The target is a YgjP-like metallopeptidase domain-containing protein from an unclassified Streptomyces.

Target sequence: GGRAIAEWYAACGSRWLTVRMPSYAGMIGVSSKALVVRDLGPRWGACAPDGTITVHWAVLQLPAALVDLVLVHELCHLRAPGHGAAFRGLVRRTLPDADERERRFAEEEPELWRGAVR

Starting minibinder sequence: SVEALVRVIRRHGSILISLAERIRSGEATPAVIQNLKDSAELAHYQIKEAGRAIGLDLSDELLKEFIRQAILHGQEAVDKFVERVKEMKRAQ

A model of the two together, with the target as the first chain:
């Protein structure tokens, strides 16, 4: 059922994102301690003080460009805490089309399964 | 279970169809094209791994053909592949 799909996405997501993360981390100029994919409740991503990047498993139901947006947002927190101008600038330098990706993410977010019965 | 694999196939098929439609409607920018390429790789990887998890070895050739057909022919191709996958599992 639903639990099996969530566990599946978490396992596959971890492997997929581990392959993609080094390139983005290099572009941003950071190094994460670890990458975890799991249920994260109402949040799509998190950056822990120890440098662990967490991505919600449901994010892997998105087009690849939006998966990358979440990953880049959390990696940028390793260098620019908060959501001010420095953070936004870093995201835009890393993903020049970040504003478009954020608009698309807002369109997709209500449709993501596993936080709402559809 | 085969139902879990079917859900993965349908979700990623939907992503490919949507991106292909954006390209055909005139949004053939480098970013949209790259998104389709990356999303196809993600779909290939996820469907292959979901198949392996239920003991079904989906060849790279089969998955490449599914992805091509989904991009070209949309939902009809997705439905056909779902039925093929169900048949393959029953044959085990």
């Amino acid at each position: 059922g639903g639990r099996a799909i969530a566990e599946w996405y978490a396992a596959c997501g971890s492997r997929w994102l581990t392959v993609r993360m080094p390139s983005y981390a290099g572009m941003i100029g950071v190094s994460s301690k670890a990458l975890v994919v799991r249920d994260l409740g109402p949040r799509w991503g998190a950056c822990a003080p120890d440098g662990t990047i967490t991505v919600h498993w449901a994010v892997l139901q998105l087009p690849a460009a939006l998966v990358d947006l979440v990953l880049v947002h959390e990696l940028c927190h390793l260098r620019a805490p908060g959501h001010g101008a420095a953070f936004r600038g870093l995201v835009r330098r890393t993903l020049p089309d970040a504003d478009e990706r954020e608009r698309r993410f807002a369109e997709e977010e209500p449709e993501l399964w596993r936080g709402a019965v559809r | 279970s085969v139902e879990a694999l079917v859900r993965v196939i349908r979700r990623h098929g939907s992503i490919l169809i949507s991106l292909a439609e954006r390209i055909r409607s005139g949004e053939a920018t480098p970013a949209v094209i790259q998104n389709l390429k990356d999303s196809a790789e993600l779909a290939h990887y996820q469907i292959k791994e979901a198949g392996r998890a239920i003991g079904l070895d989906l060849s790279d050739e089969l998955l490449k053909e599914f992805i091509r057909q989904a991009i070209l022919h949309g939902q009809e191709a997705v439905d056909k592949f779902v039925e093929r996958v169900k048949e393959m599992k029953r044959a085990q």

Every structure and effect on binding described here comes from computation, not experiment.

What does V8A/N35D/Y45L do to the starting binder? On its first helix, V8 only grazes target W8 and Y9. On its second, N35 rests on target A65 and hydrogen-bonds to its backbone, while Y45 lies against target C12 and W16 and hydrogen-bonds to R15.

The variant is predicted to bind more tightly and becomes the reference, the best design so far, on which further changes are made. A8 settles against target W8, and L45 keeps only the W16 contact. D35 hydrogen-bonds to the backbone of target A64 and A65 and forms a salt bridge with R104, which binder E27 gives up. Aspartate's short, charged side chain seems suited to this site, though the three changes share the credit.

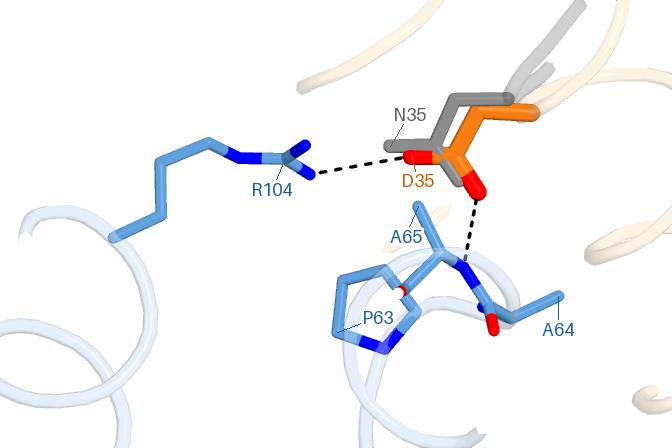
N35D beside target A64, A65 and R104, with the old side chain gray, the new one orange and target residues blue. Throughout, dashed lines are the polar contacts of just the one model drawn; the text counts only contacts that most of the models share.

How does R11Y fare? R11, on the binder's first helix, hydrogen-bonds to the backbone of target Q61 and pairs with E108.

Predicted binding is far weaker, and the variant is set aside. No reliable complex emerges, so its contacts are unknown. Tyrosine lacks arginine's positive charge and flexible reach, which probably matter here.

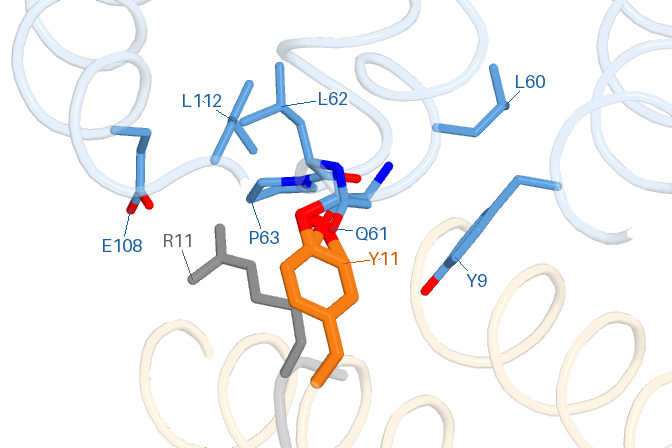
R11Y near target Q61, L62 and E108.

What follows from E49N, where the second-helix glutamate lies against target W8?

The variant is predicted to bind about as tightly as the reference, which stays. N49 touches target C12 instead, and binder A8 also loses contact with W8. A short, neutral side chain appears tolerable at position 49.

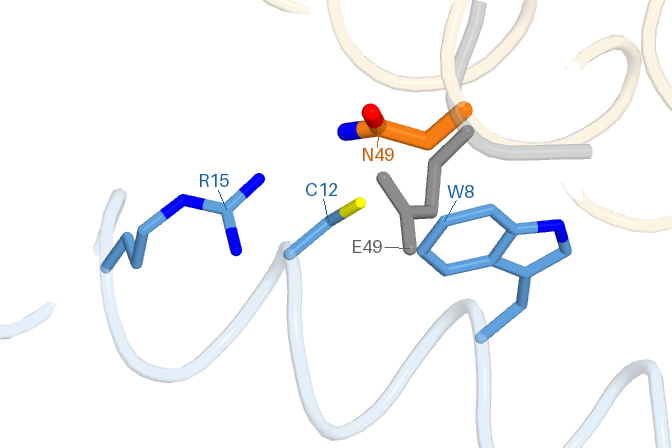
E49N among target W8, C12 and R15.

What is the effect of R11F/D35P/L42F? R11 links to target Q61 and E108, D35 to A64, A65 and R104, and second-helix L42 sits against W16 and L60.

This variant is expected to bind much more weakly and is dropped. Its placement on the target is uncertain. Phenylalanine at 11 and proline at 35 cannot make the old polar bonds, but no single change can be blamed.

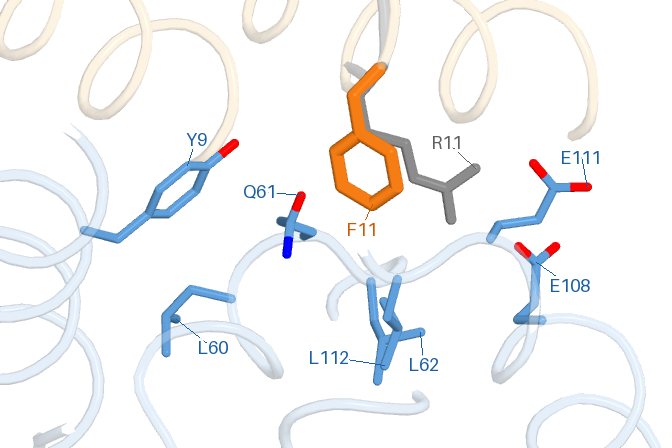
R11F, overlaid on the reference complex, near target Q61 and E108.

How does A8L/E41D/Q46D compare? A8 touches target W8, while on the binder's second helix E41 touches target W16 and Q46 touches Y9 and C12.

Modelled binding falls sharply, so the reference stands. With no dependable structure, the cause is a guess: leucine may crowd target W8, or the aspartates may bring charge too close to nonpolar surface.

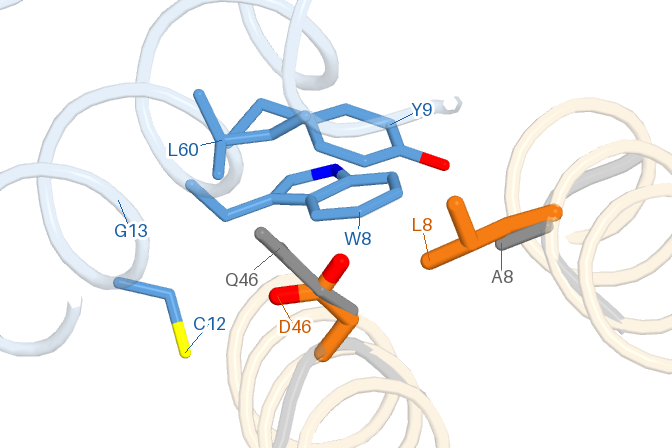
Q46D and A8L, overlaid on the reference complex, near target W8, Y9 and C12.

What happens with A4L/D35E/D38E? First-helix A4 touches target I5. D35 bonds to the backbone of target A64 and A65 and to R104, and second-helix D38 rests on target W16 and pairs with R20.

The variant is predicted to bind far more weakly and is not kept. L4 adds contact with target W8, and both salt bridges survive. However, E35 loses the backbone hydrogen bonds, and E38 leaves W16 and sits near the like charge of target D68. Binder H12 also loses its hydrogen bond to target Y9. The longer acids may fit poorly even though their charge is unchanged.

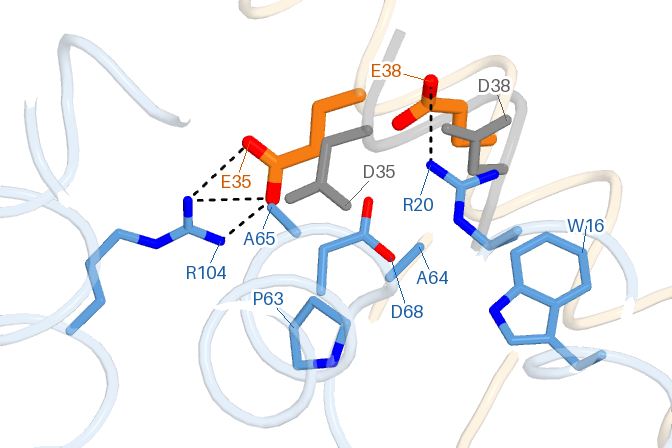
D35E and D38E near target W16, R20, A64, A65, D68 and R104.

What does A4E do, given that the alanine touches only target I5?

Tighter binding is predicted, and this variant becomes the reference. E4 keeps the I5 contact, reaches target G1 and hydrogen-bonds to the backbone of G2. Its length and polar tip probably let it engage the start of the target chain, beyond alanine's reach.

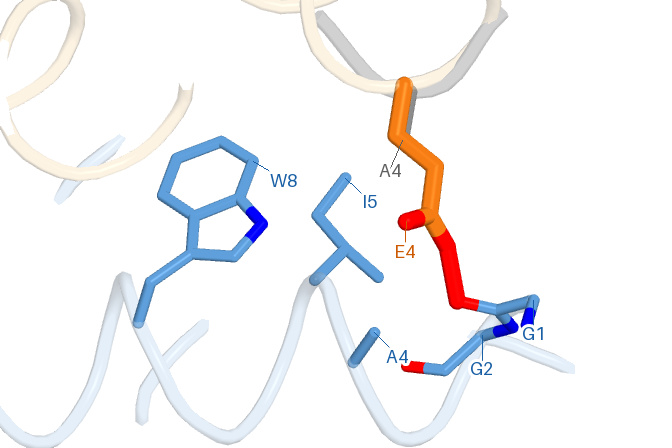
A4E beside target G1, G2 and I5.

How does A8E/E41W/A53F turn out? A8 and second-helix A53 both touch target W8, and E41 lies along target W16.

The prediction is for much weaker binding, and the changes are discarded. The binder finds no well-defined position. All three side chains grow, and one brings a charge next to target W8, so crowding or a buried charge could be responsible.

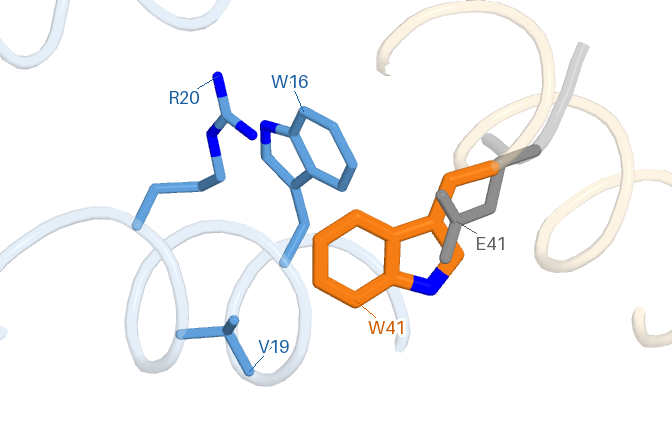
E41W near target W16, V19 and R20.

What comes of S39Y? This serine on the binder's second helix hydrogen-bonds to the backbone of target A64.

The variant is predicted to bind much more weakly than the reference, which is retained. No trustworthy arrangement is found. Serine's short hydroxyl implies a close approach to the target backbone, probably leaving no room for a tyrosine ring.

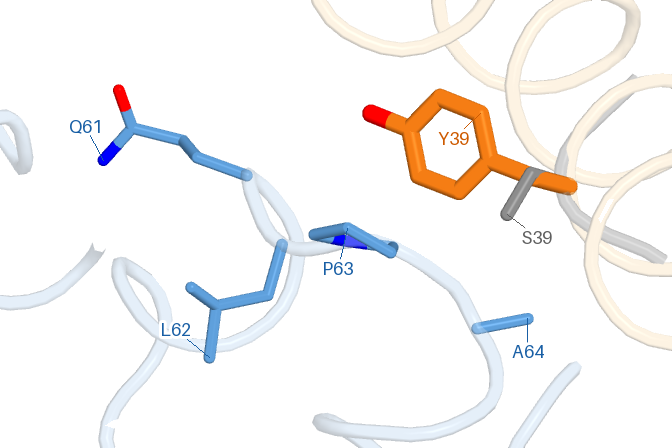
S39Y, overlaid on the reference complex, near target L62, P63 and A64.

Where does E41P/E49D/A53K lead? E41 touches target W16, E49 and A53 touch W8, and in the current reference E49 also pairs with target R15.

Computed binding is far weaker, and the variant is left behind. P41 and K53 still touch their tryptophans, while D49 keeps the salt bridge but leaves W8. Binder E4 loses its bond to target G2, and L42 shifts from target L60 to A64. Proline may distort the helix, but its effect cannot be separated from the others.

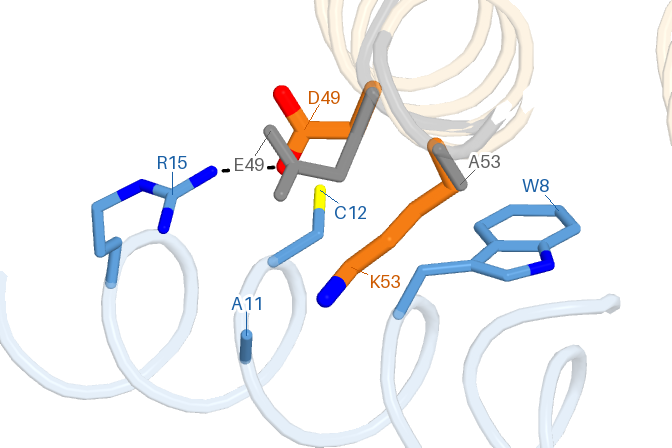
E49D and A53K near target W8, C12 and R15.

What about D38L/E41A/A53L? D38 pairs with target R20 and, like E41, touches W16, while A53 touches target W8.

Binding is expected to weaken greatly, so none of these changes carries forward. The complex is too uncertain to read. Losing the acid that faces target R20 is one plausible cost, and added bulk beside W8 is another.

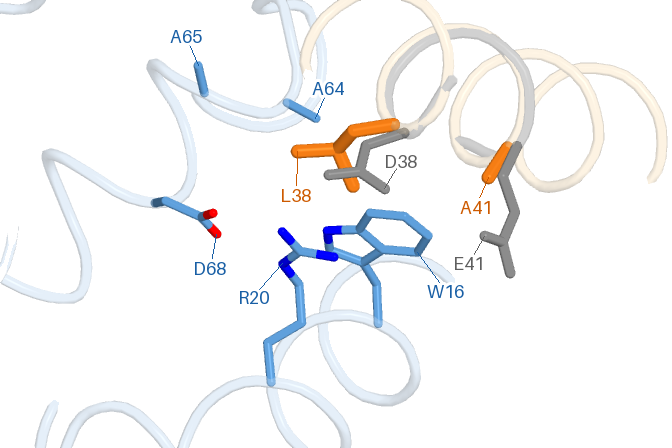
D38L and E41A, overlaid on the reference complex, near target W16 and R20.

How does the binder respond to I15Y/A31K/L45S? First-helix I15 rests on target L62 and P63, second-helix A31 just brushes D97, and L45 lies against W16.

It is predicted to bind far more weakly, and the reference holds. No convincing binding arrangement results. Tyrosine may be too large for the target's L62–P63 loop, and serine offers W16 little nonpolar surface, though neither idea is tested alone.

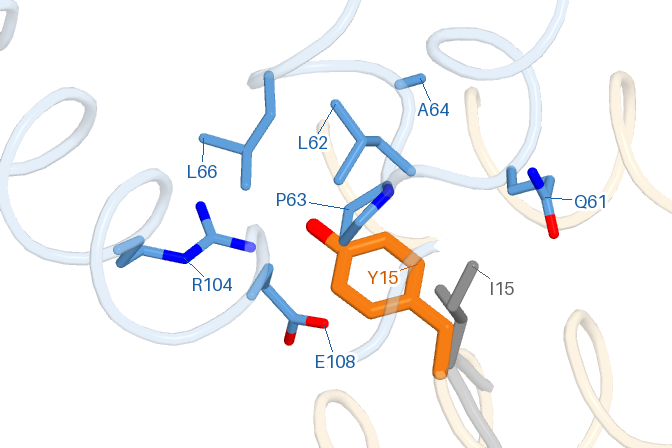
I15Y, overlaid on the reference complex, near target L62 and P63.

What does E49D do by itself? E49 lies against target W8 and forms a salt bridge with R15.

Predicted binding drops steeply, and the change is rejected. D49 keeps the salt bridge but loses W8. That loss is not a full explanation, since E49N also left W8 at no apparent cost in an earlier reference. Asparagine is neutral and touched target C12, so the trouble may be a charge held on a short side chain near nonpolar surface.

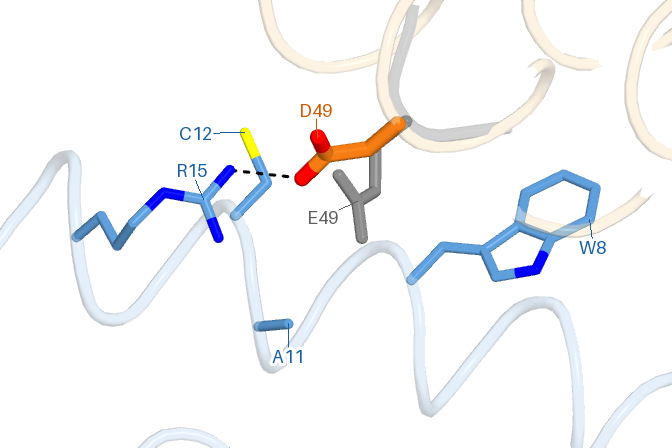
E49D among target W8, C12 and R15.

What results from A8N/R22K/L45P? A8 touches target W8 and L45 touches W16. R22, on the binder's first helix, pairs with target E100 while sitting near the like charge of R104.

Much weaker binding is predicted, leaving the reference in place. The variant's contacts cannot be assigned with confidence. Lysine preserves the charge at 22, so proline within a helix and a polar group against W8 are the likelier, though unproven, causes.

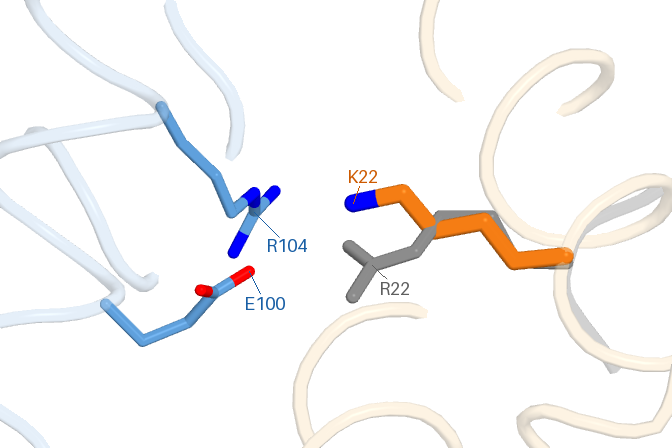
R22K, overlaid on the reference complex, near target E100 and R104.

What is the effect of D35E alone? D35 rests on target A65, hydrogen-bonds to the backbone of A64 and A65, and pairs with R104.

The variant is predicted to bind far more weakly and is not adopted. E35 keeps the A65 contact and the salt bridge but loses the backbone hydrogen bonds, while binder L45 gains contact with target C12. The extra methylene probably carries the carboxylate past the backbone groups, suggesting that length matters here and charge is not enough.

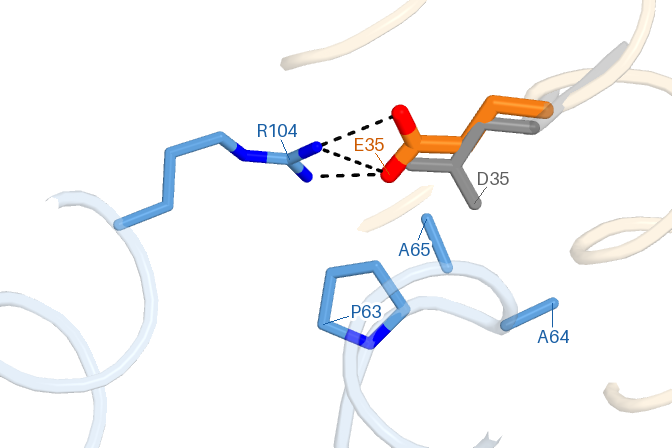
D35E beside target A64, A65 and R104.

How does D35N/D38S/A50F perform? D35 engages target A64, A65 and R104, D38 engages W16 and R20, and second-helix A50 touches W8.

Modelled binding is much weaker, and the reference is unchanged. No credible complex forms. The binder gives up the acids facing target R104 and R20 and adds a ring beside W8. The starting design bound in a defined way with N35, so that change alone seems an unlikely explanation.

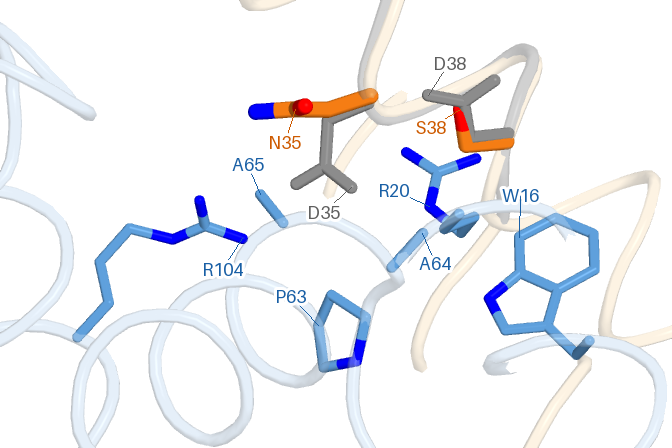
D35N and D38S, overlaid on the reference complex, near target R20, A64, A65 and R104.

What does I15F/L42F/L45F bring? I15 touches target L62 and P63, L42 touches W16 and L60, and L45 touches W16.

The variant is expected to bind far more weakly and is passed over. The rings keep those contacts, with F42 adding target A64 and V67 and F45 adding C12. Elsewhere, binder E4 loses its bond to target G2, A8 leaves W8, and R11 loses its salt bridge with E108. The added bulk may shift the first helix out of place.

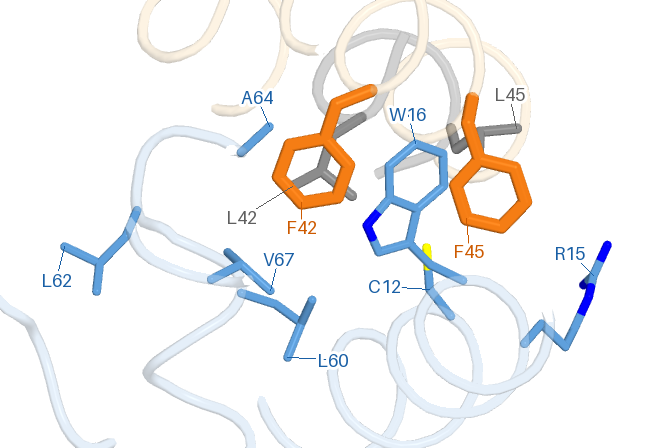
L42F and L45F near target C12, W16, L60, A64 and V67.

How does L5E/S14R/Q46L fare? L5 and S14, on the binder's first helix, make no lasting target contact, while Q46 touches target Y9 and C12.

This variant is predicted to bind more tightly and becomes the reference. E5 stays clear of the target, R14 forms a salt bridge with target E111, and L46 nestles among target W8, Y9, C12 and L60. Binder H12 also gains packing against target Y9 and Q61. Leucine in a nonpolar hollow and the new charge pair could both contribute, but neither is isolated.

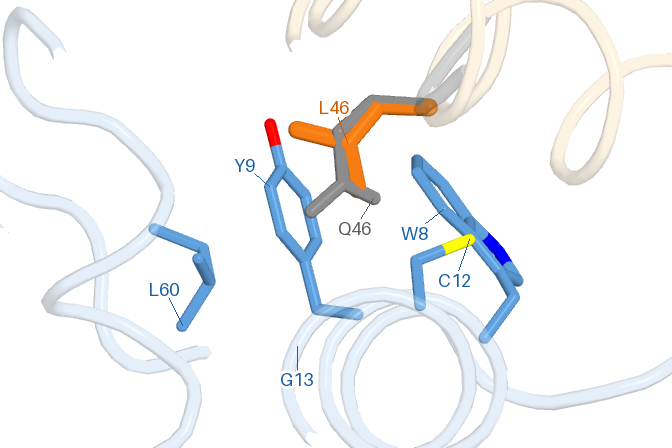
Q46L among target W8, Y9, C12 and L60.

That variant is the best design overall. It carries A4E/L5E/V8A/S14R/N35D/Y45L/Q46L and is predicted, with a confidently modelled interface, to bind far more tightly than the starting binder.

Final sequence: SVEEEVRAIRRHGRILISLAERIRSGEATPAVIQDLKDSAELAHLLIKEAGRAIGLDLSDELLKEFIRQAILHGQEAVDKFVERVKEMKRAQ

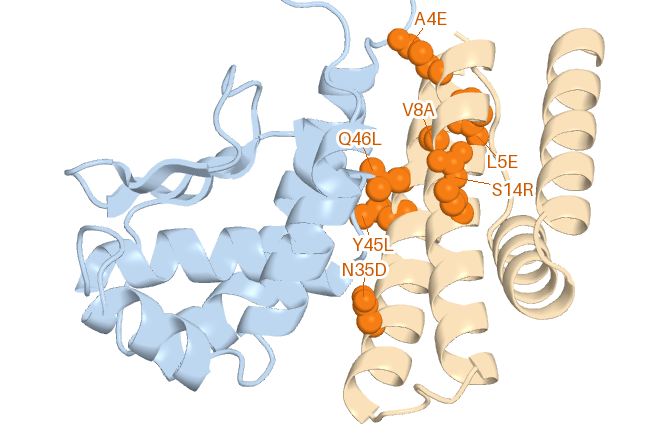
The final complex, with the target pale blue, the binder pale orange and side chains that differ from the start as orange spheres.

The predictions favor a binder that covers the target's W8, Y9, C12, W16 and L60 with moderately sized nonpolar side chains: leucine at binder positions 42, 45 and 46, and alanine at 8 and 50. Isoleucine at 15 covers target L62 and P63. This advice rests largely on combined changes, so it describes a favored set of residues.

Single changes give firmer evidence for the polar positions. The predictions favor arginine at binder position 11 for target Q61 and E108, aspartate at 35 for the A64–A65 backbone and R104, and a small serine at 39 beside A64. They also favor glutamate at 4, although its hydrogen bond to target G2 is not retained in the final model, and glutamate or asparagine at 49. Binder D38 and R14 supply further charge pairs with target R20 and E111, without being tested alone.

The predictions disfavor tyrosine at 11 or 39, glutamate at 35 and aspartate at 49, so keeping a charge while altering its reach is not a safe swap here. Every variant that introduces an aromatic ring or a helical proline is also predicted to bind far more weakly, even when it gains contacts.